# Mutating a nanobody against a nuclear transport factor 2 family protein

The target is a bacterial nuclear transport factor 2 family protein: MNDNEMSNLITSYIEAYNDFDVEGMLRLLHEKVVFRNISNGVVDTETKGIEEFRMLAEQSAKLFAQRRQTIKEMTIDGDRAEIEIDYVGTPAIDLPNGLKAGETIRLGGKSIFYVKNGKIIVLEDHS

The starting nanobody, numbered sequentially along its chain, is: QVQLVESGGGLVQPGRSLRLSCAASGYISRYAALAWYRQAPGKQRELVASILIGNIEFYADSVKGRFTISRDNGKNTVYLQMNSLKPEDTAVYYCNVGLGEYWGQGTQVTVSS

Predicted structure:
């Protein structure tokens, strides 16, 4: 993929995430996608393959009444892209986890994307 | 699919501590939320503590500063450290993963003088 195609792929993924469009996210993923969430250097969440990712994405979408990732910078190098993001989220009060709507959570972070055959095959979220 | 087995409950005096464990038969690293709930007789089940993706922790107001939720992904185990126990903490404690999808059978905690 050229850099414009890489940028469009990543931007489309973030837009789908922000729109709570889980199917839109899945259409951009390789069937063998690996997702990792890394907090303070430790992998706390990992999925292997698109069906495990679907389950996590559906659960994650239920955690928040509102969520938004904003891309601050993007660096593309071949089939690898790195974005710096600002995350803003409003937890959903009706979840069994006790999160209350209206309390804003703000986080900075980094996401790393690896692409194969025009699809995201590895996604790592660092915070 | 995933079985959850709680342990570590018991009868203790007020002011004492207990540590609950929830052993999962599968990887807990796949879930967006891990949680402990409790239910006292005649009461509705209530959330006690949770860990969300990103290690975001939540605690009910009644247990803040006294209880700590934690996880060990390598052992597929969720913990609840309960300090400074009070009679009002008496309940059956349930482990939950997957936002209500999987539940353990519960472990009884009784705090009585």
């Amino acid at each position: 993929m050229n850099d414009n195609e890489m940028s469009n792929l990543i931007t489309s993924y973030i837009e789908a995430y922000n729109d709570f469009d889980v199917e839109g996210m899945l259409r951009l993923l390789h069937e063998k996608v690996v997702f990792r969430n890394i907090s303070n250097g430790v992998v706390d969440t990992e999925t292997k393959g698109i069906e495990e990712f679907r389950m996590l994405a559906e659960q994650s979408a239920k955690l928040f009444a509102q969520r938004r990732q904003t891309i601050k910078e993007m660096t593309i190098d071949g089939d690898r892209a790195e974005i710096e993001i600002d995350y803003v989220g409003t937890p959903a009060i009706d979840l069994p986890n006790g999160l209350k709507a209206g309390e804003t959570i703000r986080l900075g972070g980094k996401s790393i994307f690896y692409v194969k055959n025009g699809k995201i095959i590895v996604l790592e979220d660092h915070s | 699919q995933v079985q959850l087995v709680e342990s570590g409950g018991g009868l203790v005096q007020p002011g004492r501590s207990l540590r609950l464990s929830c052993a999962a038969s599968g990887y807990i690293s796949r879930y967006a939320a891990l949680a402990w709930y409790r239910q006292a007789p005649g009461k509705q089940r209530e959330l006690v503590a949770s860990i969300l993706i990103g290690n975001i922790e939540f605690y009910a107001d009644s247990v803040k500063g006294r209880f700590t939720i934690s996880r060990d992904n390598g052992k597929n185990t969720v913990y609840l450290q309960m300090n400074s126990l009070k009679p009002e903490d008496t309940a059956v404690y349930y482990c939950n993963v997957g936002l209500g999808e999987y539940w353990g059978q519960g472990t009884q905690v009784t705090v009585s003088s």

All structures and binding changes here are computed from modelled interfaces, not measured.

## CDR1 and CDR2 against the target's helix and strands

With Y31→S + A33→T + G54→T, predicted association with the target deteriorates sharply. The original residues make only glancing contacts: Y31 with target T45, L56 and Q59, A33 with target L63, and G54 with target N37, S39 and D44. The variant has no reliable pose. Threonine may be too bulky for the glycine's place in CDR2, but the three effects can't be separated.

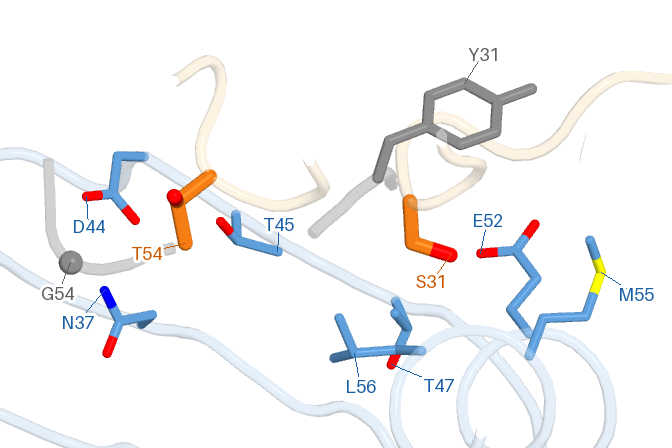
Y31→S and G54→T near target N37, D44, T45 and L56, with old side chains gray, new ones orange and target residues blue. Here and below, any dashes link polar atoms that lie close in one sampled model; the text follows the consensus of the predictions, so the two can differ.

If I53→L + N55→H + F58→Q is introduced, binding is expected to weaken greatly. Binder I53 packs against target F35, N37, T45 and L56, while N55 and F58 make little contact. No convincing complex emerges. Losing isoleucine's shape at this largely hydrophobic patch is one possible cause.

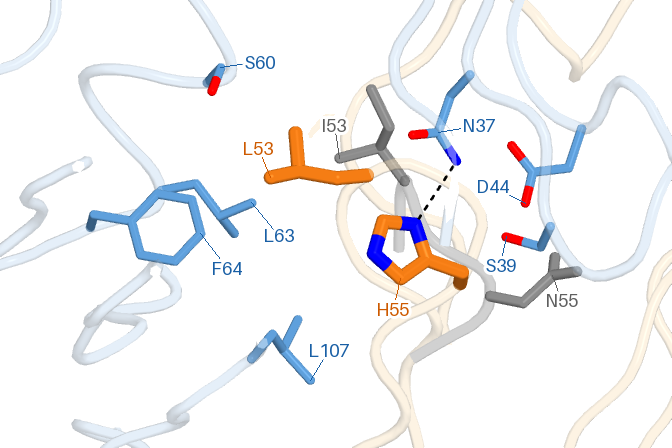
I53→L and N55→H with target N37, S39, D44, L63 and F64.

The next step is L52→S + G54→N + F58→M, and predicted affinity falls steeply. Binder L52 rests on target L63, a contact that a small, polar serine would probably struggle to keep. The pose is again uncertain, and the other mutations may share the blame.

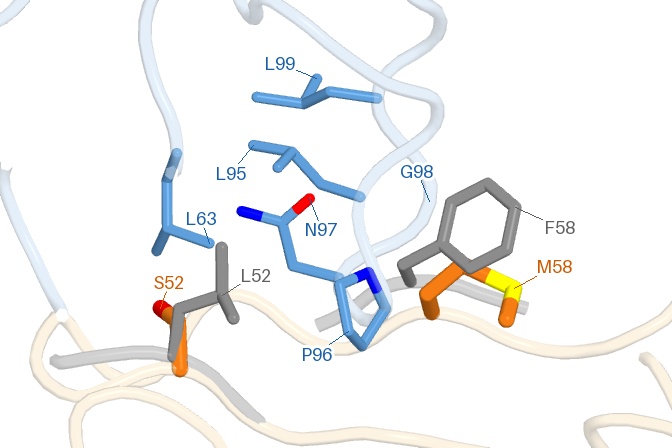
L52→S and F58→M with target L63, L95, P96 and L99.

As for A32→N + N55→H + E101→S, the binder ends up binding far worse in the model. Binder A32 sits against target Q59 and hydrogen-bonds to it through its backbone; N55 and E101 only graze the target. Asparagine might crowd that close approach, though there is no dependable pose to check.

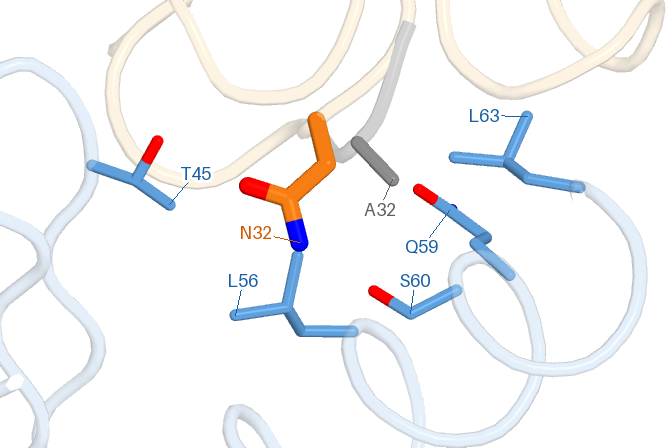
A32→N laid onto the parent's pose, with target L56, Q59, S60 and L63.

## The CDR3 loop and the CDR1 salt bridge

The G100→W variant has lower predicted affinity than the parent. Binder G100 has no steady target contact and the variant has no clear placement, so contacts don't explain this. CDR3 may need glycine's backbone freedom.

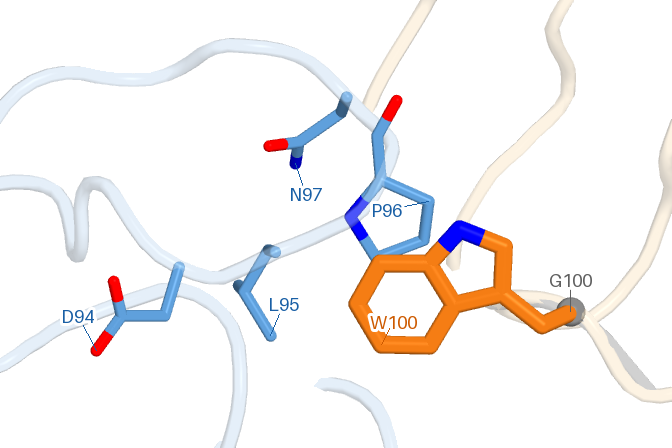
G100→W laid onto the parent's pose, with target D94, L95, P96 and N97.

With R30→Y, modelled association deteriorates badly. Binder R30 forms a salt bridge with target E52, which neutral tyrosine cannot replace, and the model no longer settles on a pose. This lone mutation suggests the charge pair matters.

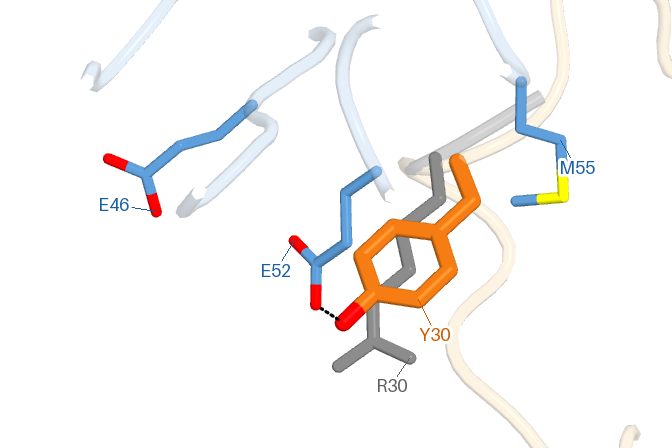
R30→Y with target E46, E52 and M55.

## CDR2 and the surface around target L63 and P91

If L52→I is introduced, binding is predicted to improve, and this variant becomes the parent. Both side chains pack against target L63, so the contacts alone don't explain the gain. Isoleucine branches closer to the backbone and may fit better or steady the strand.

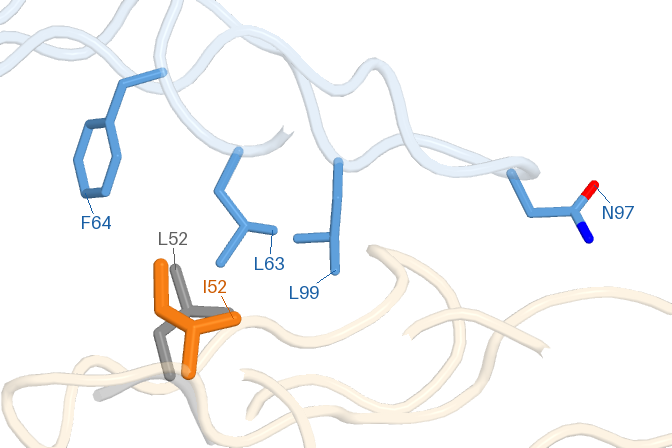
L52→I with target L63, F64, N97 and L99.

The binder next takes N55→V + G98→D, and its computed affinity drops a long way. In this parent, N55 lies against target D44 and makes a backbone hydrogen bond to it, while binder G98 brushes target Q59. The variant has no trustworthy pose. Valine could distort the CDR2 turn, or the added charge could be unwelcome in CDR3.

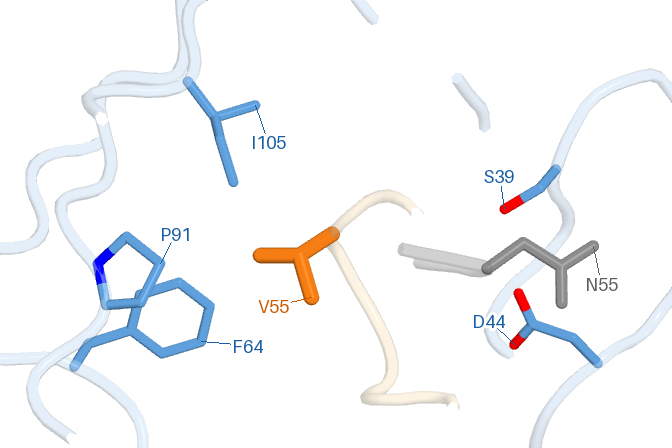
N55→V laid onto the parent's pose, with target S39, D44, F64 and P91.

As for F58→L + G98→N, the binder is expected to bind better, and both mutations carry forward. Binder F58 packs against target P91 and L99; leucine keeps only P91. Binder N98 now leans on target Q59, although binder I53 and N55 lose their packing on target T45 and D44, respectively. This step can't tell us which mutation helps.

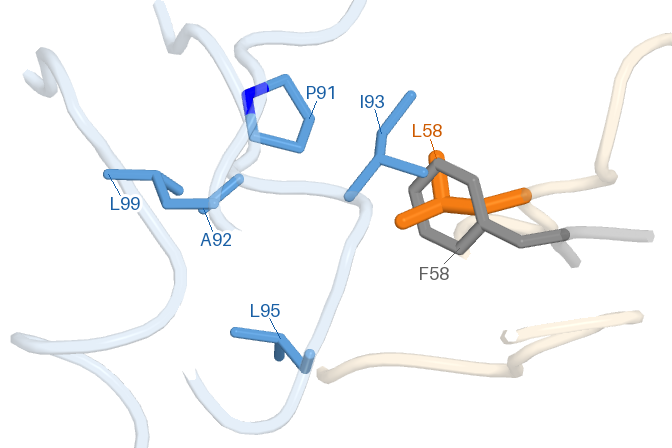
F58→L with target P91, I93, L95 and L99.

The R30→K + I52→D + N55→K variant comes out far below the parent in predicted affinity, with no credible pose. Lysine at 30 keeps the charge that pairs with target E52, and N55 merely rests on target S39 in this parent. I52→D is the likeliest problem, since it puts a carboxylate where isoleucine packs against hydrophobic target L63, F64 and P91.

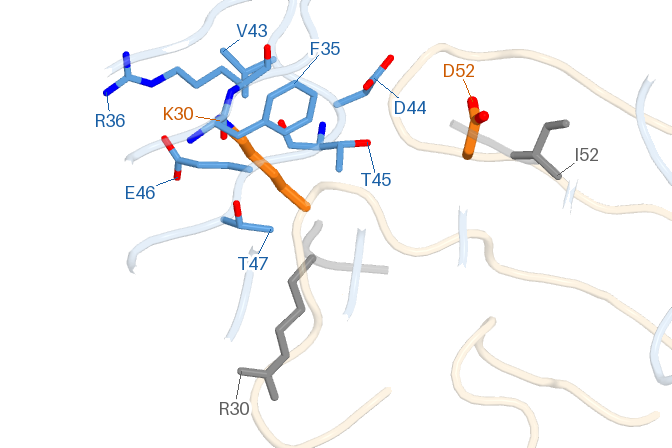
I52→D and R30→K laid onto the parent's pose, with target F35, D44, T45 and E46.

With L58→N + G100→L, predicted association deteriorates severely. Binder 58 loses its contact with target P91, and leucine at 100 finds no steady partner. The pose shifts, and binder L99 comes away from target Q59 and L63. Either lost hydrophobic packing at 58 or a reshaped CDR3 could be responsible.

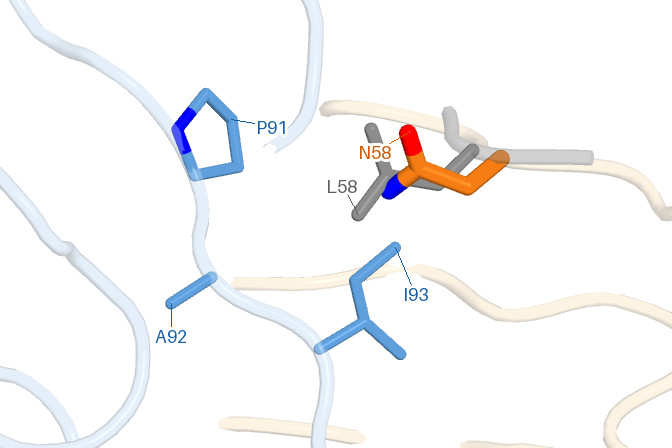
L58→N with target P91, A92 and I93.

## CDR1 along the target helix

If R30→Y is introduced into the current parent, binding is predicted to weaken greatly. This time there is a pose to inspect: the salt bridge to target E52 is gone, and tyrosine only skims target E46, L56 and Q59. Binder R71 also stops packing against target D44. The ring apparently offers little in exchange for the charge.

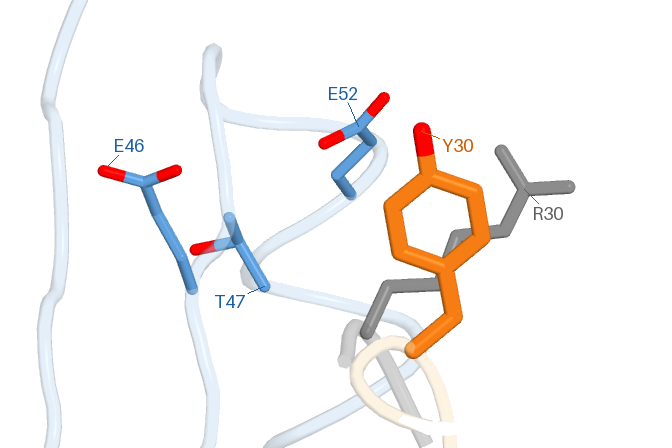
R30→Y with target E46, T47 and E52.

The next step combines R30→K + A32→P + N98→G, and predicted affinity rises, making this the parent. K30 keeps the salt bridge and also packs against target E52 and M55. P32 extends alanine's contact with target Q59 to L56 and L63, while binder 98 goes back to grazing Q59.

In CDR2, I53 trades target L56 for N37 and T45, and G54 gains a backbone hydrogen bond to target D44. Proline plausibly stiffens CDR1 while covering the helix's leucines, but its contribution isn't isolated.

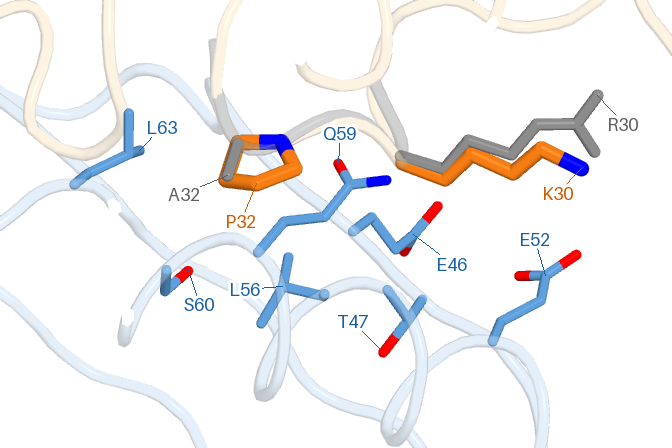
R30→K and A32→P with target E52, L56, Q59 and L63.

## The CDR contacts around target L63, Q59 and D44

As for I52→L + G98→N, the binder ends up with weaker predicted binding. Leucine keeps target L63 and P91, and asparagine packs against target Q59. Binder P32 and I56 even gain target S60 and F64, respectively, so the contacts don't account for the decline.

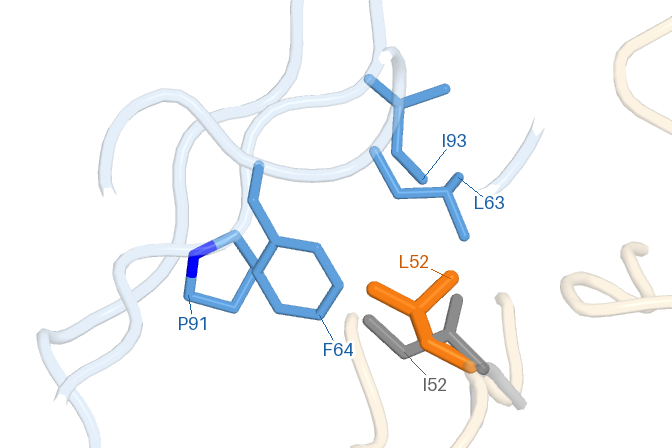
I52→L with target L63, F64, P91 and I93.

The G98→N variant alone has lower computed affinity than the parent. Asparagine only brushes target M55 and Q59. Binder I53 regains target L56 but loses T45, K30 leaves target M55, and G54 loses its hydrogen bond to target D44. The side chain may nudge the whole binder. The earlier gain from F58→L + G98→N may therefore have come from leucine, though the background differed.

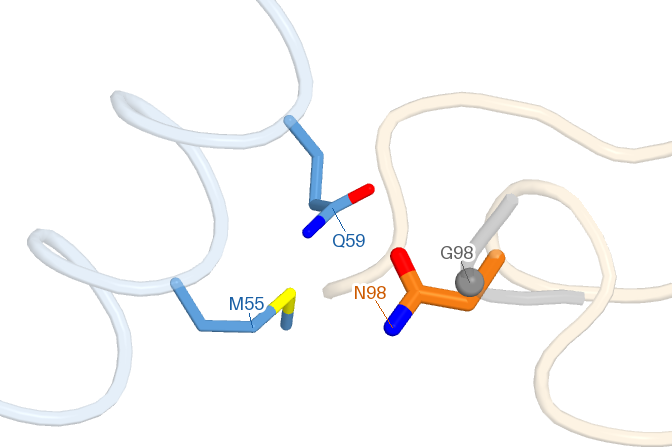
G98→N with target M55 and Q59.

With N55→D, modelled association seems to hold, and the parent stays. Aspartate still packs against target D44, but loses the backbone hydrogen bond and brings two negative charges together. The contacts don't show why this is tolerated; its similar shape may preserve the turn.

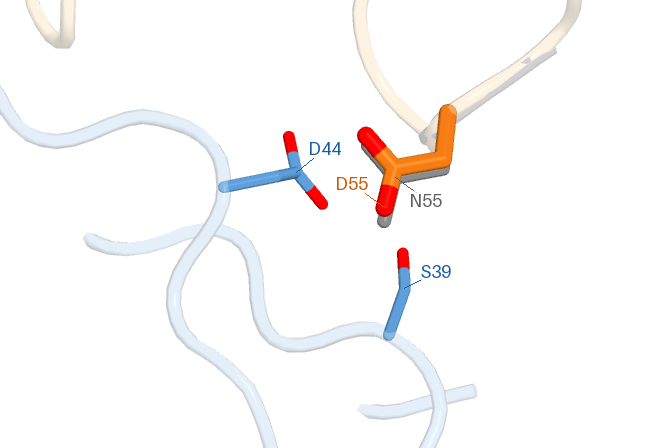
N55→D with target S39 and D44.

If I52→L is introduced by itself, binding is expected to weaken. Target L63 and P91 stay in contact, and binder P32 picks up target S60. This mirrors the earlier L52→I result and points to a preference for isoleucine's shape in both backgrounds.

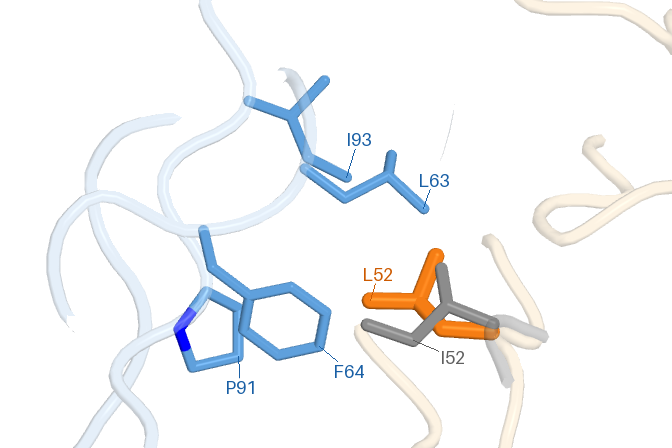
I52→L with target L63, F64, P91 and I93.

The binder then takes A33→M + G98→N, and predicted affinity falls. Methionine keeps alanine's contact with target L63 and reaches target I93, while N98 lightly touches target M55 and Q59. Binder I53 trades target N37 and T45 for L56, and G54 loses its bond to target D44. This resembles G98→N alone, so methionine's own effect is unclear.

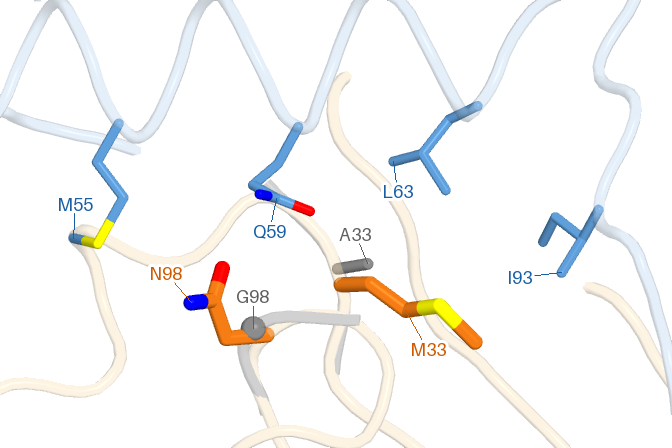
A33→M and G98→N with target M55, Q59, L63 and I93.

As for A33→M + I52→L + G98→N, the binder is predicted to bind worse. M33 again spans target L63 and I93, L52 keeps target L63 and P91, and N98 rests on target M55. Binder P32 and I56 add target S60 and F64. The extra contacts apparently don't offset two mutations that each weaken predicted binding alone.

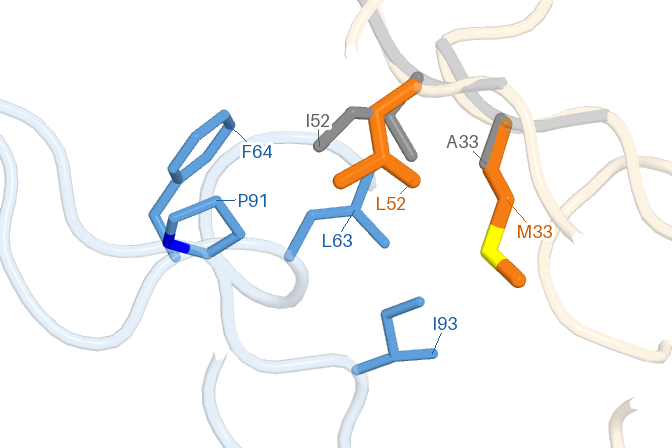
I52→L and A33→M with target L63, F64, P91 and I93.

## The whole interface

The best design carries R30→K + A32→P + L52→I + F58→L. Its predicted binding is far better than the start's, and its modelled interface is confident.

Its sequence is: QVQLVESGGGLVQPGRSLRLSCAASGYISKYPALAWYRQAPGKQRELVASIIIGNIELYADSVKGRFTISRDNGKNTVYLQMNSLKPEDTAVYYCNVGLGEYWGQGTQVTVSS

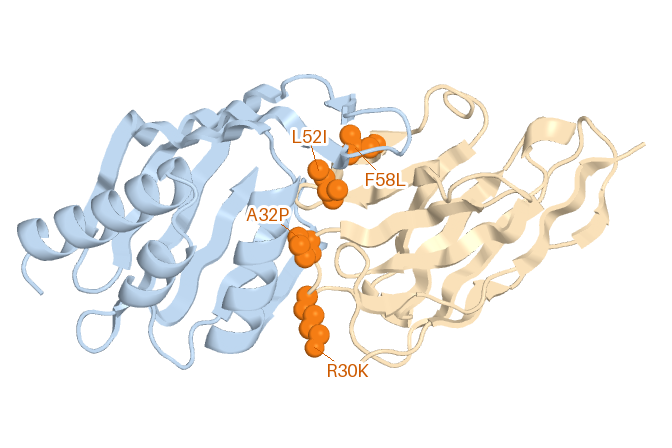
The final complex, with the target pale blue, the binder pale orange and side chains that differ from the start as orange spheres.

The predictions favor a positive side chain at binder 30, paired with target E52, and hydrophobic cover for target L63 from binder P32, A33, I52 and L99. Position 52 prefers isoleucine to leucine. Binder I53 packs against target F35, N37, T45 and F64, I56 against target I105, and L58 against target P91 and I93.

Polar contacts hold the target's strand edge: binder S29 pairs with the backbone of target E46, while G54, N55, R71 and N73 hydrogen-bond to target D44. Binder 55 accepts asparagine or aspartate.

The predictions argue against tyrosine at binder 30 and against replacing the CDR3 glycines with asparagine at 98 or tryptophan at 100. Polar residues at 52 or 58 and side chains at 54 also look risky, though they appear only in combinations. Extra contacts alone are a poor guide here, since several variants gain them and still lose predicted affinity.